# Side-chain changes in a minibinder for a Bdellovibrionales thioredoxin family protein

The target was a thioredoxin family protein from Bdellovibrionales.

Target sequence: MADYKLVYFRGCPNYLPAEELLRSAGVKFESVCQDDLSNSDPLKNYSSPTLLINNKIVFGSEAVGGGCSMPLPSKEELLKILET

Starting binder sequence: SSSPFDEEFYELAKEQYEAAQAWKGSGSDEDKESFKEEVKRMFPDVDVDDEEALEEAYDLFVKNYEIALARKNQ

Every structure and binding outcome described here was computed, not measured.

## Trial 1: tyrosine in place of Met42

Predicted binding improved with tyrosine in place of the binder's Met42. In helix 2, methionine had packed against the target's Phe9 and Pro13 and shared a backbone hydrogen bond with Cys68. Tyrosine kept these contacts and also reached Gly11, suggesting that a flat ring covered this loop better than a flexible chain. This design became the baseline, the standard for comparison until bettered.

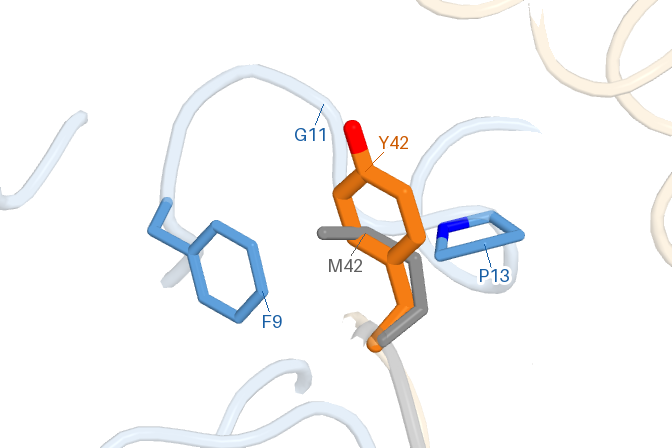
Tyrosine (new side chain, orange) in place of Met42 (old side chain, gray), with target Phe9, Gly11 and Pro13 in blue. Each close-up shows one of several predicted models, with close polar atoms joined by dashes; the discussion ignores those that don't recur across predictions.

## Trial 2: tyrosine in place of Ser2, leucine in place of Gln16, valine in place of Arg71

The predicted outcome of these changes, relative to the baseline, was a large loss. The complex could not be modelled reliably. Binder Ser2 had made no lasting contact, but Gln16 had hydrogen-bonded to the target's Gly11 backbone, and Arg71 had formed salt bridges with its Glu19 and Glu20. Leucine and valine side chains could supply neither interaction, although no single change could be blamed.

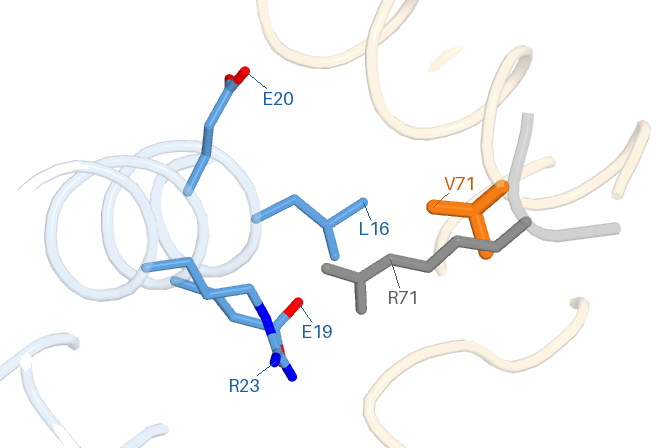
Valine in place of Arg71, with target Leu16, Glu19, Glu20 and Arg23.

## Trial 3: proline in place of Glu56

Proline in place of Glu56 sharply weakened predicted affinity. This helix 3 position lost its contact with the target's Met70, and binder Glu8, Phe9 and Leu12 stopped packing against the target's Arg10. Proline lacks a backbone amide hydrogen and may have distorted the helix, shifting distant contacts.

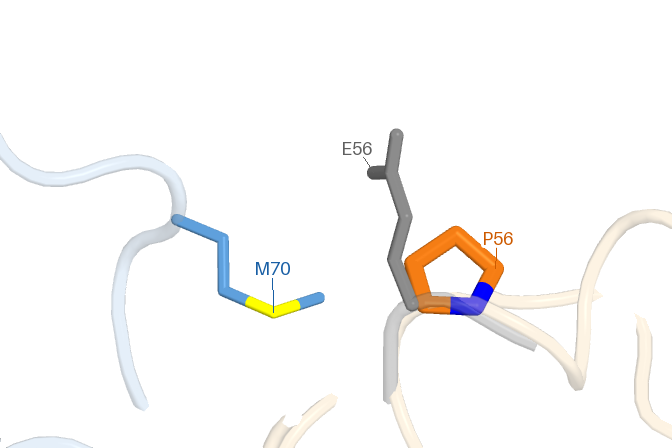
Proline in place of Glu56, with target Met70.

## Trial 4: leucine in place of Phe9, aspartate in place of Tyr42, methionine in place of Arg71

These changes likely made a poorer binder than the baseline. In helix 1, binder Leu9 retained the target's Tyr15 and Leu16 but lost Tyr8, Arg10 and Gly11. Binder Asp42 kept its backbone bond and Pro13 contact but lost the target's Phe9 and Gly11, while Met71 traded salt bridges for packing on target Leu16. Reduced coverage and lost charge pairing could both have contributed.

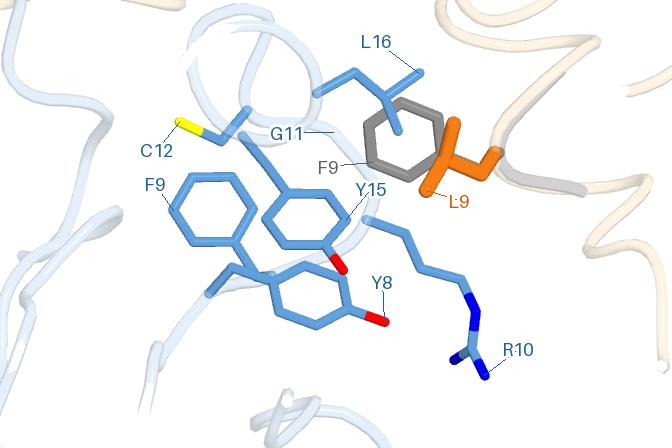
Leucine in place of binder Phe9, with target residues including Tyr8, Arg10, Gly11, Tyr15 and Leu16.

## Trial 5: tryptophan in place of Tyr42, tryptophan in place of Phe61, glutamine in place of Asn64

Following these changes, the binder was expected to bind much less tightly. No dependable binding arrangement emerged. All three original side chains had touched the target's Pro13, and each replacement was larger, so crowding around that proline was a plausible cause.

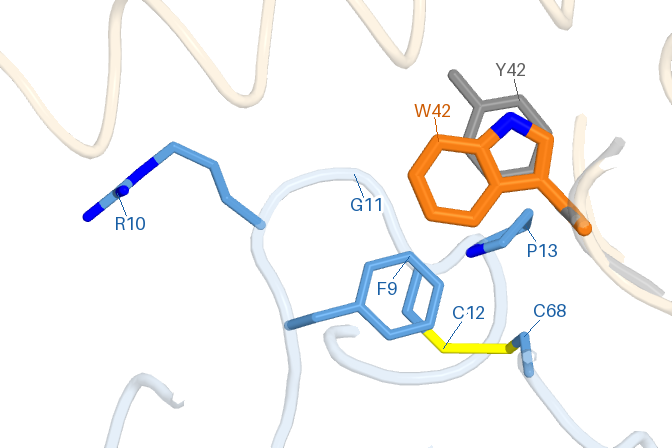
Tryptophan in place of Tyr42, overlaid on the earlier design's pose, with target Phe9 through Pro13 and Cys68.

## Trial 6: proline in place of Asp29

Predicted binding was essentially unchanged with proline in place of Asp29. Neither residue at this helix 2 position made lasting contact with the target, which probably explained the tolerance. The baseline kept its aspartate.

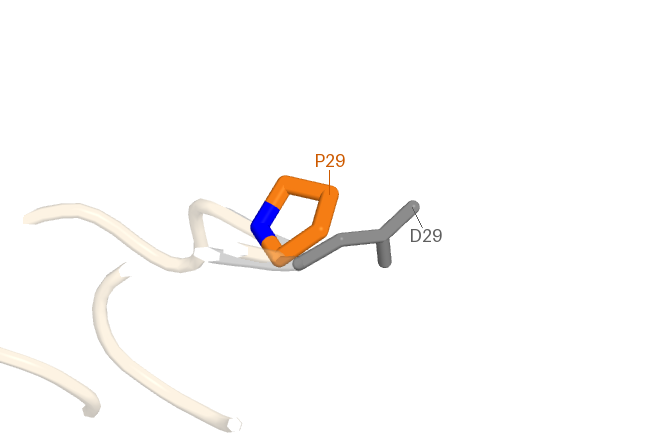
Proline in place of Asp29, with no target residue near enough to draw.

## Trial 7: tyrosine in place of Phe61, arginine in place of Lys63, methionine in place of Arg71

Against the baseline, the computed outcome of these helix 3 changes was a large loss. Binder Tyr61 and Arg63 still packed against the target's Pro13 and Pro17, respectively. Binder Met71, however, only grazed the target's Leu16 and Glu19. The missing salt bridges were the most visible difference, but their effect was not isolated.

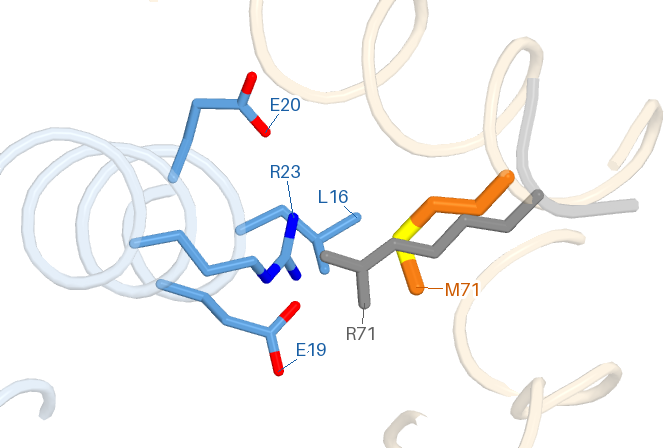
Methionine in place of Arg71, with target Leu16, Glu19, Glu20 and Arg23.

## Trial 8: methionine in place of Leu12, glutamate in place of Tyr42, methionine in place of Lys63

This combination greatly weakened predicted affinity. The binder could not be placed with confidence. Its Leu12 had rested on the target's Arg10 and Gly11, and its Lys63 on Pro17. Putting a carboxylate on the largely nonpolar patch beneath binder Tyr42 may have been costly, though either methionine could also have mattered.

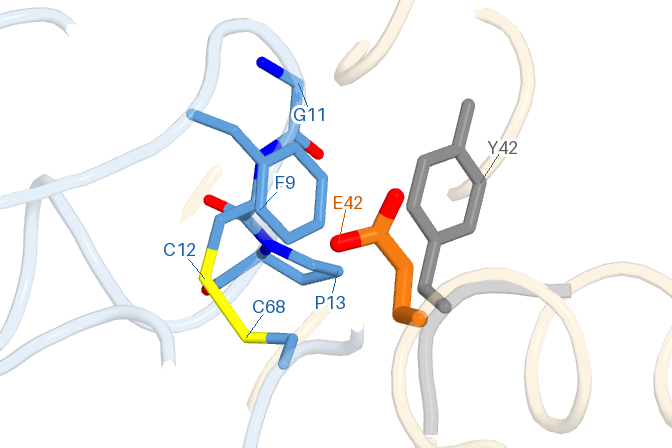
Glutamate in place of Tyr42, overlaid on the earlier design's pose, with target Phe9, Gly11, Pro13 and Cys68.

## Trial 9: isoleucine in place of Asn64

Isoleucine in place of Asn64 likely made a far poorer binder than the baseline. From helix 3, asparagine had nestled against the target's Pro13, Leu16 and Pro17 and hydrogen-bonded to the Leu16 backbone. With isoleucine, no reliable complex was found. Despite these nonpolar neighbors, the site may have been too tight for a side chain that branches next to the backbone.

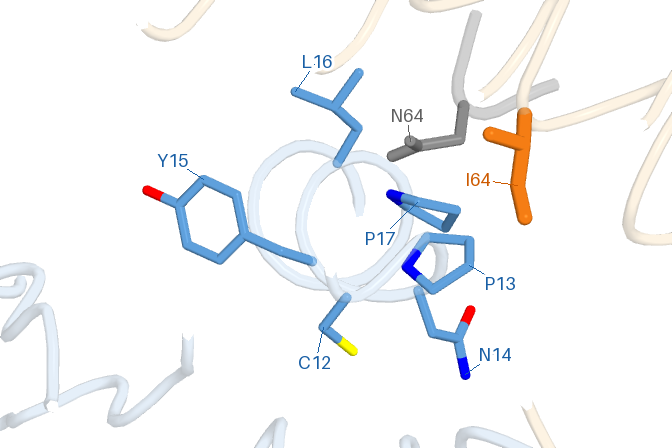
Isoleucine in place of Asn64, with target Cys12 through Pro17.

## Trial 10: tryptophan in place of Asp6

With tryptophan in place of Asp6, the binder was predicted to bind much less tightly. In the N-terminal loop, aspartate had formed a salt bridge with the target's Arg10, whereas tryptophan found no lasting partner. Binder Val46 and Glu56 also lost contact with target Met70. The charge pair may therefore have helped position the whole binder.

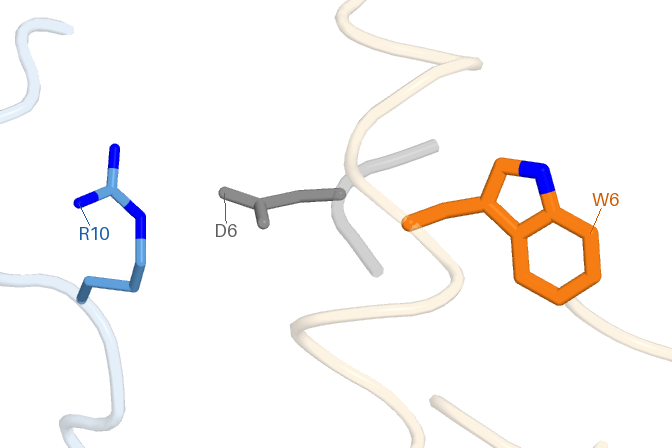
Tryptophan in place of Asp6, with target Arg10.

## Trial 11: glutamate in place of Asp6, isoleucine in place of Val46, lysine in place of Arg71

Modelled binding was reduced after these conservative changes. Binder Ile46, in a loop, still touched the target's Met70, and Lys71 paired with target Glu19 but not Glu20. Binder Glu6 lost the salt bridge to target Arg10 despite keeping the negative charge, suggesting that side-chain length mattered too.

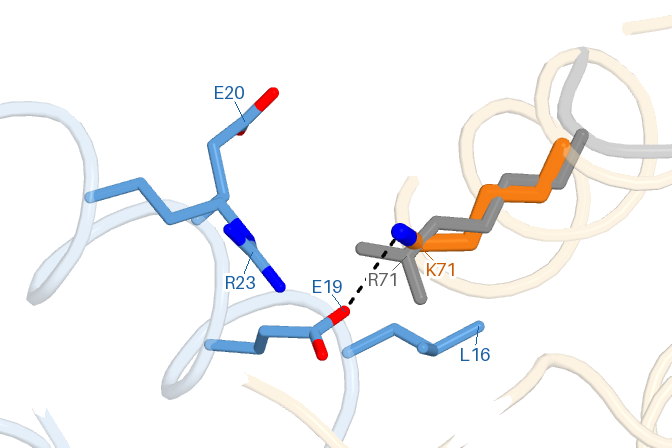
Lysine in place of Arg71, with target Leu16, Glu19, Glu20 and Arg23.

## Trial 12: methionine in place of Ile67

The predicted outcome for methionine in place of Ile67 was a large loss relative to the baseline. Both residues packed from helix 3 against the target's Leu16, Pro17 and Glu20, so the local contacts did not explain it. Elsewhere, contacts shifted, and binder Asn64 lost its hydrogen bond. The stiffer isoleucine may have seated the helix better.

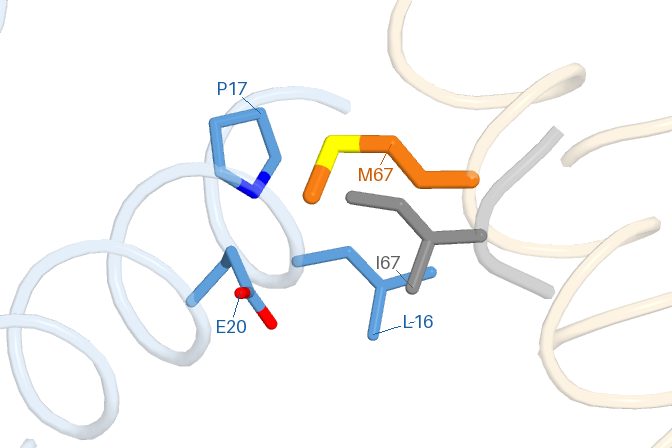
Methionine in place of Ile67, with target Leu16, Pro17 and Glu20.

## Trial 13: glycine in place of Asn64

Glycine in place of Asn64 weakened predicted affinity. It only brushed the target's Pro13, Leu16 and Pro17 and lacked asparagine's hydrogen bond; glycine also tends to destabilize helices. The loss was smaller than with isoleucine, suggesting that an underfilled site was easier to tolerate than an ill-fitting side chain.

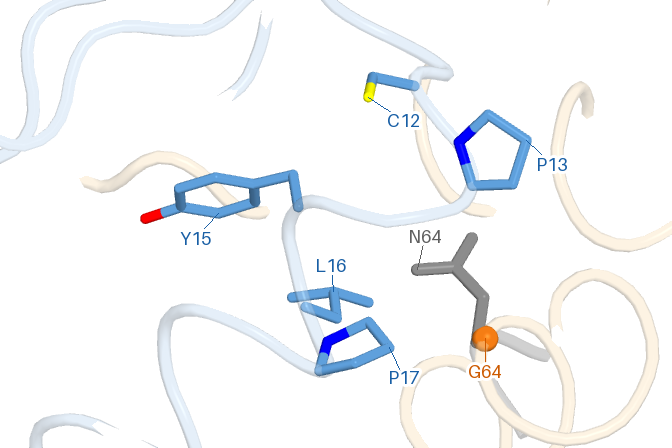
Glycine in place of Asn64, with target Cys12, Pro13, Tyr15, Leu16 and Pro17.

## Trial 14: isoleucine in place of Phe9

Isoleucine in place of the binder's Phe9 likely made a better binder than the baseline. It kept the target's Arg10, Tyr15 and Leu16 while giving up Tyr8 and Gly11. Binder Ser3 gained a hydrogen bond to target Glu19, and Leu60 moved from target Met70 to Pro13. Binder Asn64 lost its hydrogen bond, which was evidently dispensable. The compact side chain may have let the helices settle differently; leucine, tried only alongside other changes, had not kept the Arg10 contact. This design became the baseline.

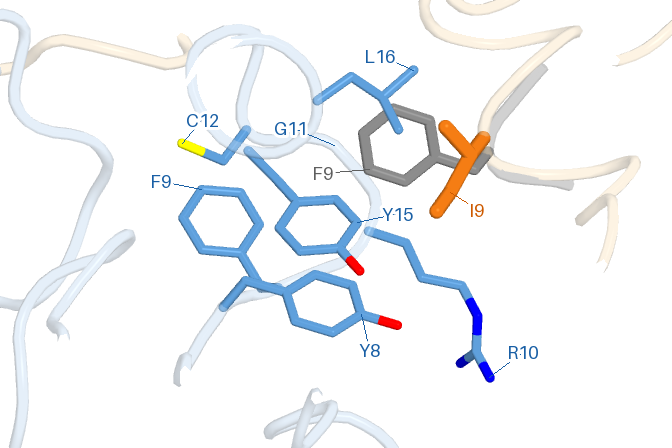
Isoleucine in place of binder Phe9, with target residues including Tyr8, Arg10, Gly11, Tyr15 and Leu16.

## Trial 15: proline in place of Ser1, threonine in place of Val46, glutamine in place of Glu56

Following these changes, much looser binding was expected. Unlike serine, binder Pro1 made a backbone hydrogen bond to the target's Arg23. However, binder Thr46 lost valine's packing against target Met70, and Gln56 lost glutamate's faint contact there. A polar hydroxyl may have suited the methionine less well than valine's methyl group, although the changes were not separated.

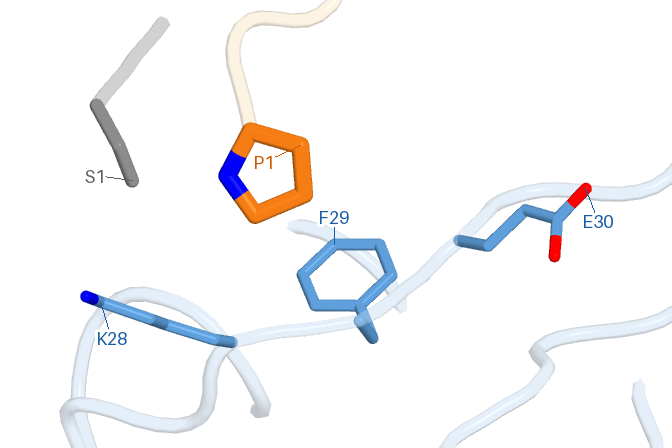
Proline in place of Ser1, with the old binder overlaid on the new pose and target Lys28, Phe29 and Glu30 shown.

## Trial 16: asparagine in place of Ser2

Computed binding stayed about the same with asparagine in place of Ser2. In the N-terminal loop, serine had only skimmed the target's Arg23, and asparagine made no lasting contact, so little seemed to be at stake. The baseline stood.

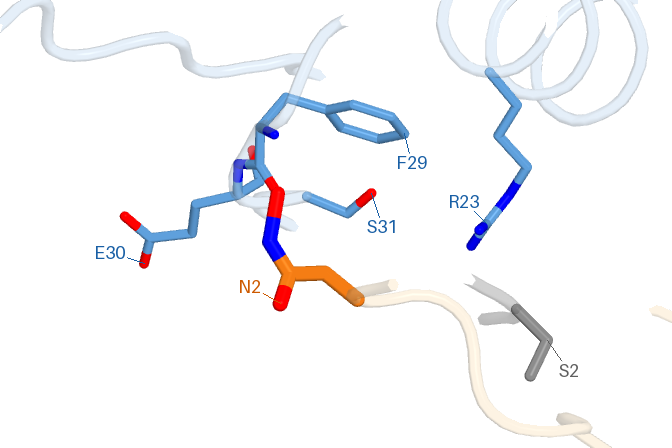
Asparagine in place of Ser2, with the old binder overlaid on the new pose and target Arg23, Phe29, Glu30 and Ser31 shown.

## Trial 17: asparagine in place of Ser2, leucine in place of Ser3, arginine in place of Leu60

Compared with the baseline, the predicted outcome of these changes was a gain. Binder Leu3 exchanged serine's hydrogen bond to target Glu19 for packing against Arg23. In helix 3, Leu60 had packed against the target's Pro13, Asn14 and Pro17. Arginine left Pro13, reached Met70, and hydrogen-bonded to Asn14 and the Met70 backbone, its long stem and polar tip apparently suiting this mixed surface.

Since binder Asn2 had been neutral alone, the gain probably came from Leu3, Arg60 or both. All three changes entered the baseline.

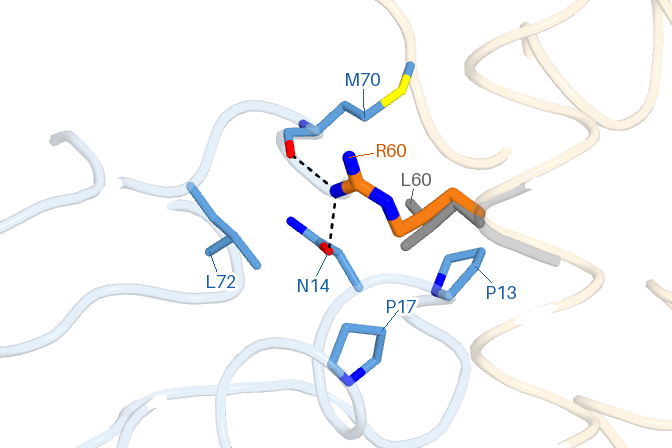
Arginine in place of Leu60, with target Pro13, Asn14, Pro17, Met70 and Leu72.

## Trial 18: threonine in place of Ile9, isoleucine in place of Leu12, lysine in place of Arg71

Together, these changes sharply weakened predicted affinity. Binder Ile12 preserved the contacts with the target's Arg10 and Gly11, and Lys71 kept the salt bridge to target Glu19. Binder Thr9 retained target Leu16 but lost Arg10 and Tyr15. This smaller, more polar side chain was the likeliest cause, though it was not tested alone.

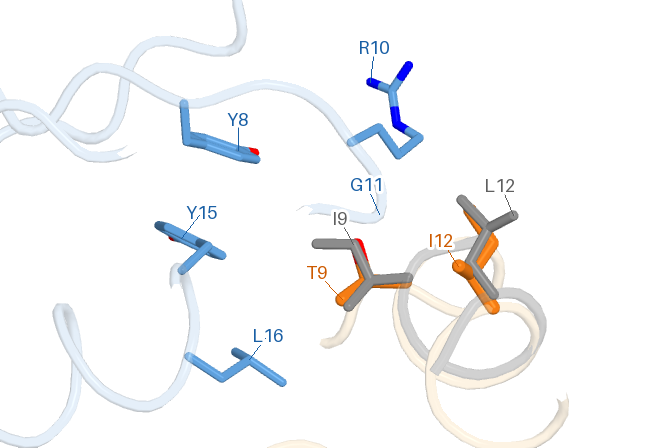
Threonine in place of Ile9 and isoleucine in place of Leu12, with target Tyr8, Arg10, Gly11, Tyr15 and Leu16.

## Trial 19: glutamine in place of Asp6, isoleucine in place of Glu8, aspartate in place of Glu56

These changes likely made a far poorer binder than the baseline. No trustworthy complex was obtained. Binder Asp6 had paired with the target's Arg10, and Glu8 had packed against it, so removing both negative charges may have undone that anchor. Shortening binder Glu56, which had touched target Met70, could also have contributed.

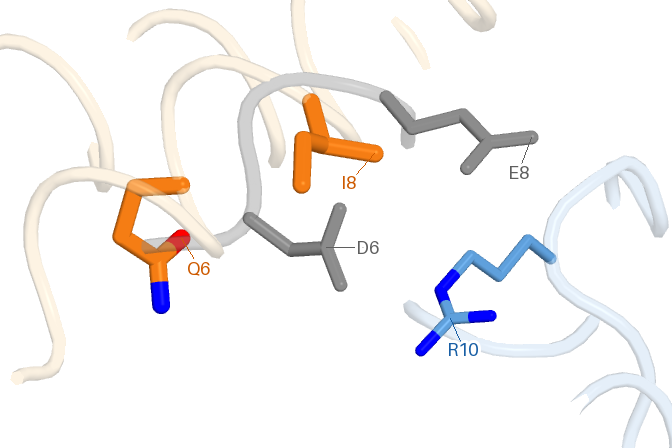
Isoleucine in place of Glu8 and glutamine in place of Asp6, overlaid on the earlier design's pose, with target Arg10.

## The final design and the target's preferences

The best design came from trial 17. It carried asparagine in place of Ser2, leucine in place of Ser3, isoleucine in place of Phe9, tyrosine in place of Met42 and arginine in place of Leu60. It was predicted to bind far better than the starting design, through a confidently modelled interface.

Final binder sequence: SNLPFDEEIYELAKEQYEAAQAWKGSGSDEDKESFKEEVKRYFPDVDVDDEEALEEAYDRFVKNYEIALARKNQ

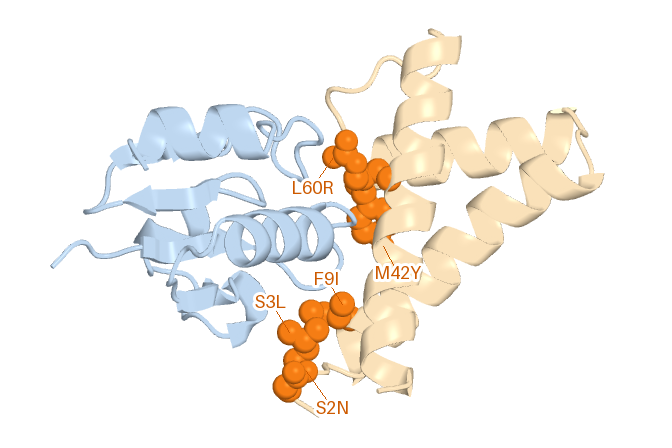
The final complex, with the target in pale blue, the binder in pale orange and side chains differing from the start as orange spheres.

The predictions favored close, well-shaped packing around the target's Pro13, Leu16 and Pro17. Single changes supported tyrosine at binder position 42, compact nonpolar isoleucine at 9 and 67, and asparagine at 64, where fit seemed more important than the hydrogen bond. Binder Phe43 and Phe61 also covered the target's Pro13, while Leu12 and Gln16 met its Gly11.

Around this core, the predictions favored a short acidic side chain at binder position 6, facing the target's Arg10. With less certainty, because they were tested only in combinations, they favored leucine at 3 against target Arg23, arginine at 60 bridging target Asn14 and Met70, and arginine at 71 opposite target Glu19.

The changes to avoid, by these predictions, were proline at binder position 56, tryptophan at 6, methionine at 67, and isoleucine or glycine at 64. Acidic residues at 42, threonine at 9 and several enlarged side chains around the target's Pro13 appeared only in combinations predicted to bind more weakly, and so also warranted caution.